# Editing a minibinder against archaeal Alba

The target was the archaeal DNA/RNA-binding protein Alba.

Target sequence: MQRSSPPNHIFVGKKPVMSYAMSALIQLTQAGEIVVKARGMAISRAVDVAEIVTKRLGNGAFSVKDIRIGTEVVGEGSETRNVSSIEIVVGK

Starting binder sequence: SSPAERLEERGQKKFIDTPEFKRMLARFFEENKGKGLGARELHRKLMRPFMRHFRPWARRYLAAQ

Every structure and binding outcome described here is a computed prediction, with no experimental measurement behind it.

## Trial 1: Gln12Glu + Phe29Met + Arg40Glu

With Gln12Glu + Phe29Met + Arg40Glu, the design was expected to be a much stronger binder than the starting sequence. Arg40, in the binder's third helix, had lacked a steady partner, whereas Glu40 lay against target Ile10 and hydrogen-bonded to the backbone of target Phe11. In the first helix, Glu12 still touched target Met18; in the second, Met29 kept target Ile26 and Thr29 but left target Leu25.

The binder also shifted: its Ala39 gained a backbone hydrogen bond with target Pro7, while its Glu9 lost target Val17 and Arg45. No single edit could be credited, and all three were carried forward in the current lead.

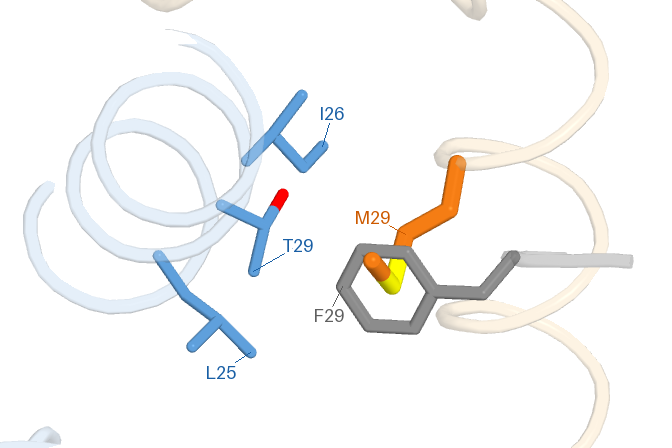
Phe29Met beside target Leu25, Ile26 and Thr29, with the old side chain gray, the new one orange and target residues blue. Dashes in these pictures mark polar contacts in a single prediction; some don't hold up in repeat predictions, and the text doesn't count them.

## Trial 2: Glu12Gln + Phe28Leu + Glu40Asp

Glu12Gln + Phe28Leu + Glu40Asp left the modelled interaction about the same, and the current lead stayed. Gln12 still met target Met18, the smaller Leu28 only grazed target Met22 and Ile26, and the shorter Asp40 lost target Ile10 and Phe11. Gains elsewhere, including a salt bridge from binder Glu9 to target Arg45, may have offset these losses.

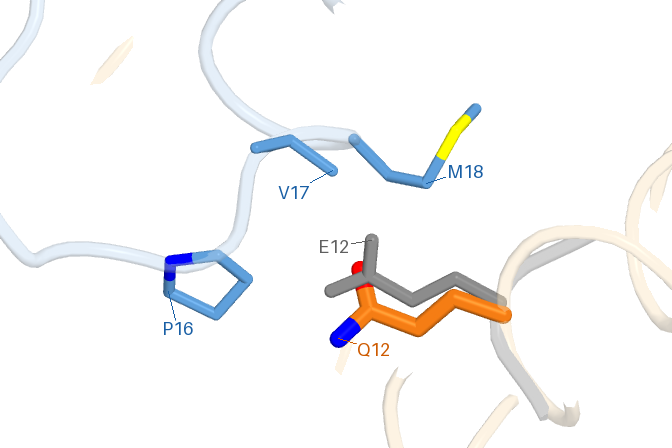
Glu12Gln beside target Pro16, Val17 and Met18.

## Trial 3: Leu46Lys

Leu46Lys was computed to be strongly unfavorable and was dropped. Leu46, in the third helix, had rested against target Met22, and the variant could not be placed reliably. The likely cause was the cost of burying a charge against a nonpolar surface.

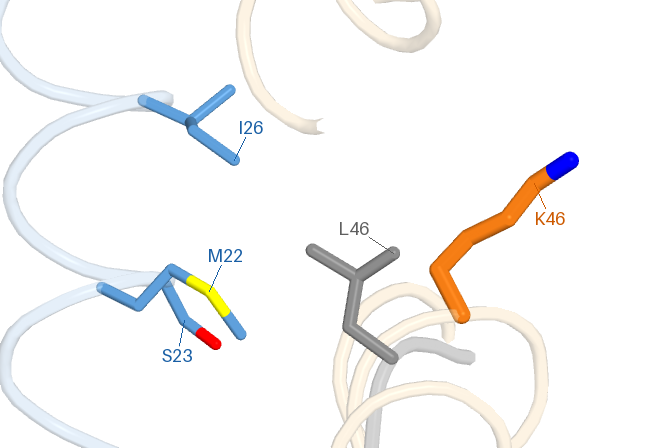
Leu46Lys laid onto the earlier pose, with target Met22, Ser23 and Ile26.

## Trial 4: Lys13Asn

The modelled interaction got much weaker with Lys13Asn, which was not kept. The backbone of binder Lys13 had hydrogen-bonded to target Arg56, and the variant had no dependable binding position. Asparagine offers the same backbone atoms, so that contact did not explain the result; its poor fit to helices may have contributed.

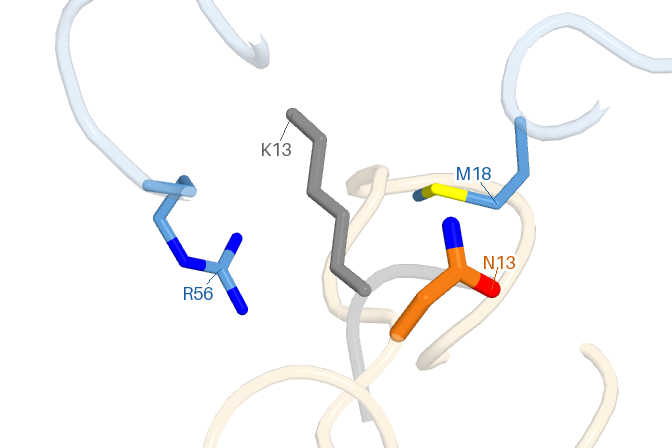
Lys13Asn near target Met18 and Arg56.

## Trial 5: Asp17Phe

The Asp17Phe variant was expected to be a much weaker binder and was set aside. Asp17, in the first helix, had formed a salt bridge with target Arg56. Phenylalanine cannot pair charges, which plausibly explained why no convincing complex emerged.

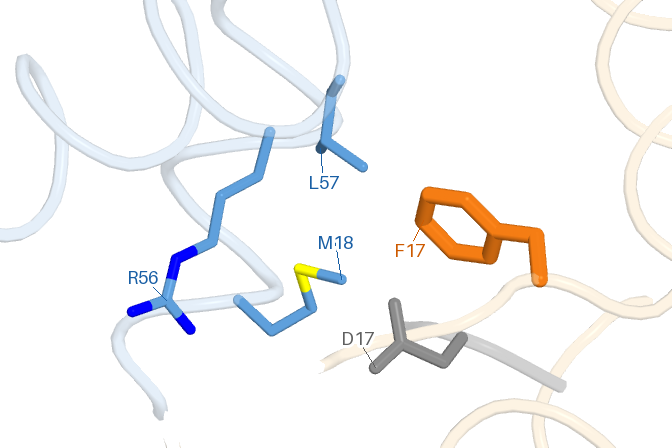
Asp17Phe with target Met18, Arg56 and Leu57.

## Trial 6: Gly11Leu

Gly11Leu was computed to be strongly favorable and joined the current lead. Neither residue made steady contact with the target. Nearby, binder Glu12 gained a hydrogen bond to the backbone of target Met18, and binder Glu9 paired with target Arg45, although it also approached the like-charged target Asp48. Leucine favors helices far more than glycine does, so the edit may have steadied the first helix and positioned its neighbors.

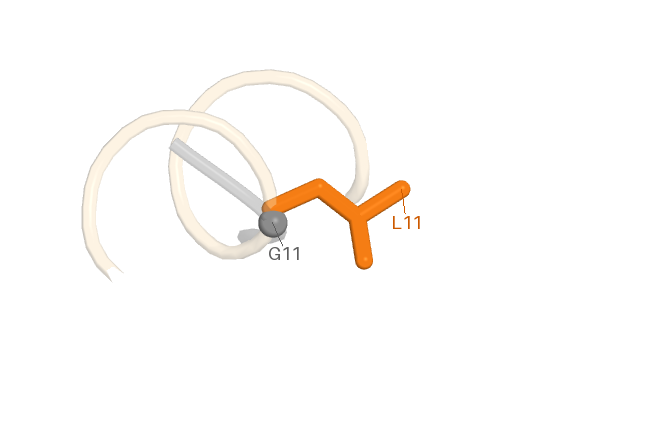
Gly11Leu, with no target residue close enough to draw.

## Trial 7: Ala39Asn

Ala39Asn made the modelled interaction much weaker and was discarded. Ala39 had shared a backbone-to-backbone hydrogen bond with target Pro7 and nestled against target Ile10 and Gln27. Asn39 hydrogen-bonded to target Gln27 and the Pro7 backbone, but lost the backbone pairing and the Ile10 contact. Binder Glu9 and Glu12 also lost contacts. Alanine's small size probably allowed a fit that the new hydrogen bonds could not replace.

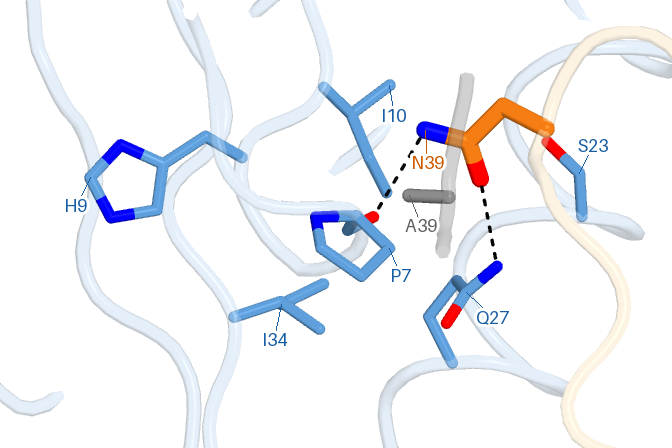
Ala39Asn among target residues including Pro7, Ile10 and Gln27.

## Trial 8: Phe21Ile + Phe28Leu + Ala39Leu

Together, Phe21Ile + Phe28Leu + Ala39Leu were computed to be unfavorable, leaving the current lead in place. In the second helix, Phe21 had covered target Met18, Met22 and Leu57, and Phe28 had touched target Met22; neither smaller replacement held a steady contact. Leu39 traded target Pro7 and Ile10 for Ile26 as the binder moved. Lost aromatic packing or added bulk at position 39 could have been responsible.

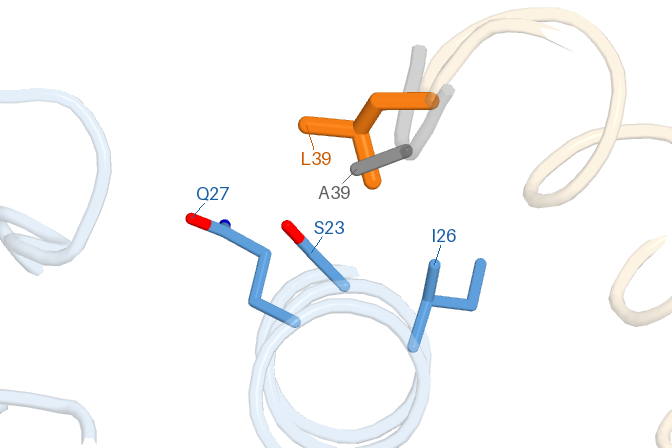
Ala39Leu with target Ser23, Ile26 and Gln27, the old binder laid onto the new pose.

## Trial 9: Asp17Tyr + Met29His

Asp17Tyr + Met29His was expected to give a much weaker binder and was not retained. Asp17 had paired with target Arg56, Met29 had touched target Ile26 and Thr29, and the variant's placement was uncertain. Losing the charge echoed Asp17Phe, though the more polar His29 may also have contributed.

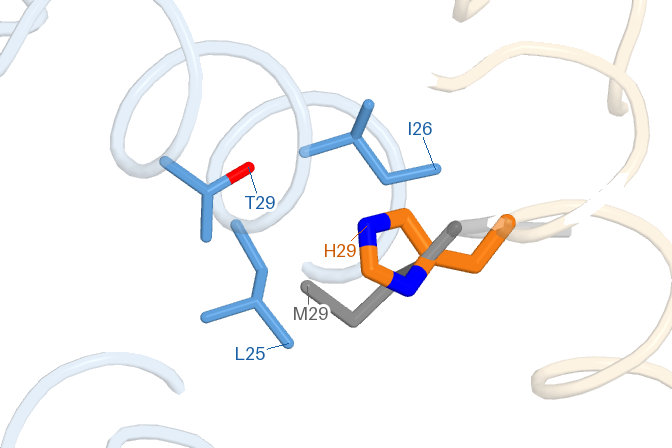
Met29His beside target Leu25, Ile26 and Thr29.

## Trial 10: Phe50Val + Met51Leu

Phe50Val + Met51Leu was computed to be roughly neutral and was not adopted. In the third helix, Val50 preserved the contacts with target Met18 and Met22, and position 51 still only brushed target Pro16. Binder Phe15 and Phe54 gained contact with target Met18 as binder Phe21 lost it, perhaps compensating for the missing ring.

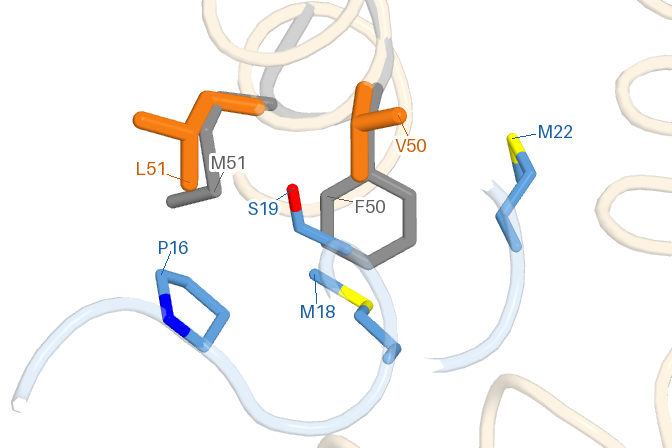
Phe50Val + Met51Leu with target Pro16, Met18, Ser19 and Met22.

## Trial 11: Lys13Tyr + Gly36Leu

With Lys13Tyr + Gly36Leu, the modelled interaction got much weaker, so neither edit was kept. In the current lead, Lys13 formed a salt bridge with target Asp48; Tyr13 instead leaned on target Ile52, retaining the backbone bond to target Arg56. Binder loop position 36 skimmed target Gln30 before and after. The binder shifted and its Glu12 lost contacts with target Pro16, Val17 and Met18. Either the bulky ring or the loss of a flexible loop glycine might have caused this.

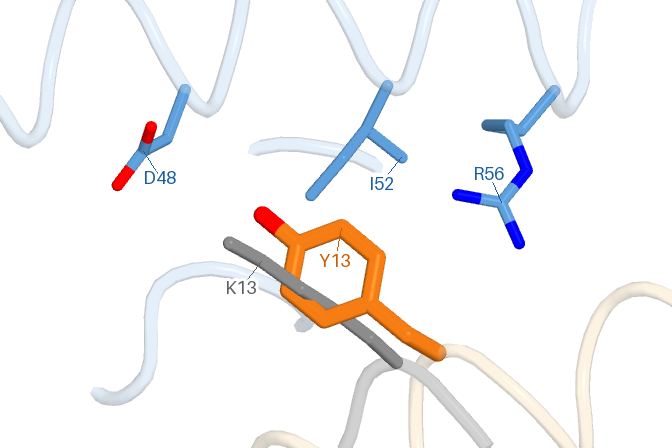
Lys13Tyr near target Asp48, Ile52 and Arg56.

## Trial 12: Lys13Arg + Ile16Leu + Ala39Ser

Lys13Arg + Ile16Leu + Ala39Ser was computed to be strongly unfavorable and was dropped. Arg13 kept lysine's partners, and Leu16 kept target Met18, Arg56 and Leu57. Ser39, however, lost target Pro7 and Ile10 and hardly reached target Pro6 and Gln27. That made position 39 the likeliest cause, although this trial did not isolate it.

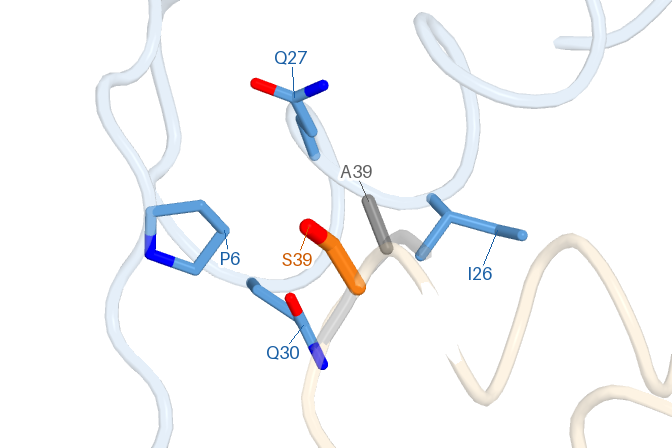
Ala39Ser with target Pro6, Ile26, Gln27 and Gln30, the old binder laid onto the new pose.

## Trial 13: Glu9Tyr + Glu40Met

A much weaker binder was expected from Glu9Tyr + Glu40Met, and the current lead stood. Tyr9 exchanged the salt bridge to target Arg45 for nonpolar contact with target Val17 and Ile52. Met40 lost target Ile10 and Phe11, and the binder moved. Removing the like charge near target Asp48 apparently did not make up for the lost polar contacts.

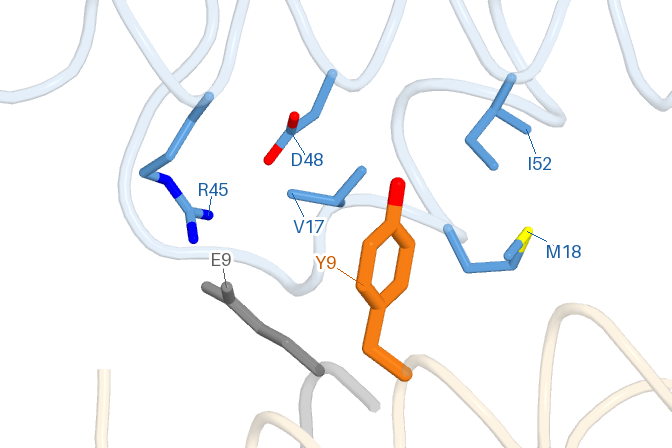
Glu9Tyr with target Val17, Met18, Arg45, Asp48 and Ile52.

## Trial 14: Lys13Met + Pro49Val

The modelled interaction got stronger with Lys13Met + Pro49Val, and both edits entered the current lead. Met13 gave up the salt bridge to target Asp48 but laid its flexible, nonpolar side chain against target Ile52 and Arg56, keeping the backbone bond. Position 49 had no steady partner either way, though removing proline may have regularized the third helix.

As the binder shifted, its Leu37 and His43 gained hydrogen bonds to target Gln30 and Ser19, respectively, while its Glu12 lost those to the target backbone. Either edit could have driven the gain.

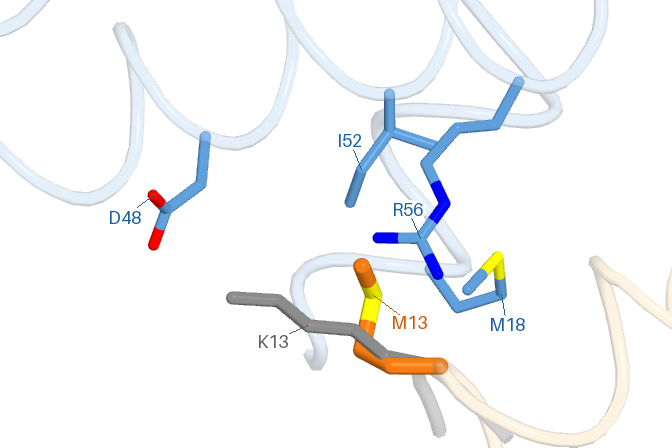
Lys13Met beside target Met18, Asp48, Ile52 and Arg56.

## Trial 15: Glu40Pro

Glu40Pro was computed to make little difference and was not carried forward. Glu40 no longer had a steady target contact, and Pro40 made none. Proline was perhaps tolerated because it sat near the start of the third helix, where it disrupts little backbone bonding.

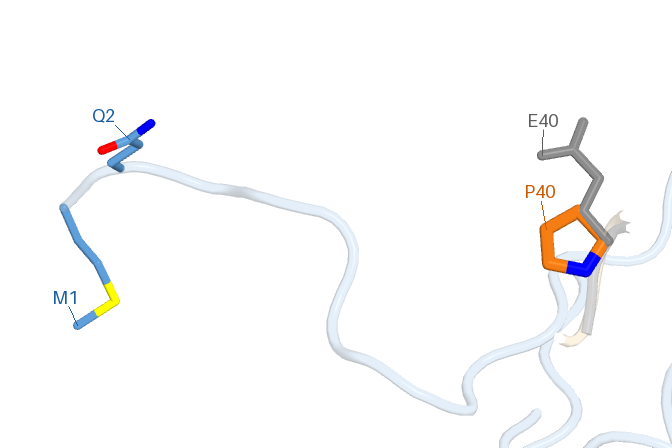
Glu40Pro with target Met1 and Gln2.

## Trial 16: Glu12Gln + Met13Thr + Pro56Arg

After Glu12Gln + Met13Thr + Pro56Arg, the modelled interaction was essentially unchanged, and the current lead remained. Gln12 kept target Met18, and binder position 56 still lacked a steady partner. Thr13 lost methionine's packing but retained the backbone bond to target Arg56, suggesting that this packing was dispensable in this combination.

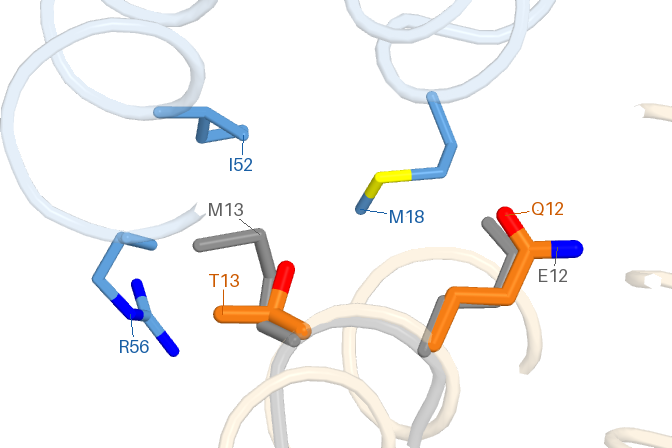
Met13Thr + Glu12Gln near target Met18, Ile52 and Arg56.

## Trial 17: Asp17Trp + Phe21Trp + Phe50Tyr

Asp17Trp + Phe21Trp + Phe50Tyr was computed to be strongly unfavorable and was discarded. Trp17 lay against target Arg56 without a salt bridge, Trp21 kept target Met22 but lost Leu57, and Tyr50 retained target Met18 and Met22. The result fitted the earlier losses of Asp17, though the other edits may have shared the blame.

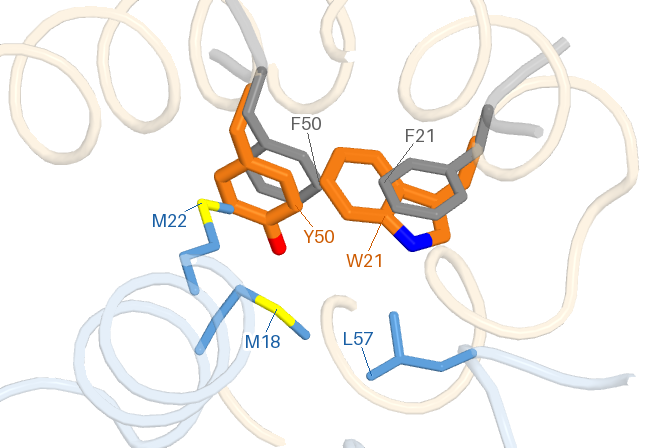
Phe50Tyr + Phe21Trp with target Met18, Met22 and Leu57.

## The final design

The best design came from trial 14 and carried Gly11Leu + Gln12Glu + Lys13Met + Phe29Met + Arg40Glu + Pro49Val. It was expected to be a much stronger binder than the start, and its interface was predicted with confidence.

Final binder sequence: SSPAERLEERLEMKFIDTPEFKRMLARFMEENKGKGLGAEELHRKLMRVFMRHFRPWARRYLAAQ

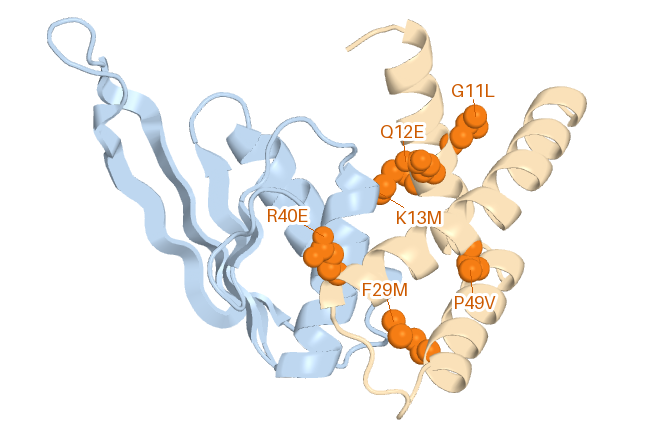
The final complex, with the target pale blue, the binder pale orange and side chains that differ from the start as orange spheres.

## What Alba wants from a binder

The predictions favored nonpolar coverage of target Met18, Met22, Leu25, Ile26 and Leu57, supplied by binder Ile16, Phe21, Leu25, Met29, Leu42, Leu46, Met47 and Phe50. Lysine at position 46 was strongly disfavored, and both combinations replacing Phe21 fared worse, whereas one containing Val50 was tolerated.

Around that patch, they favored an acidic side chain at binder position 17, facing target Arg56; every design with an aromatic there did much worse. Binder Leu37 and His43 added hydrogen bonds. Position 13 bonded to target Arg56 through its backbone and accommodated lysine, methionine or threonine, but not asparagine. Position 39 did best as alanine, with every design carrying a larger residue there falling behind.

Finally, the predictions appeared to favor sound helices, even at positions that did not touch Alba. Replacing binder Gly11 helped on its own, and replacing Pro49 accompanied another gain, suggesting that glycine and proline are best avoided in mid-helix.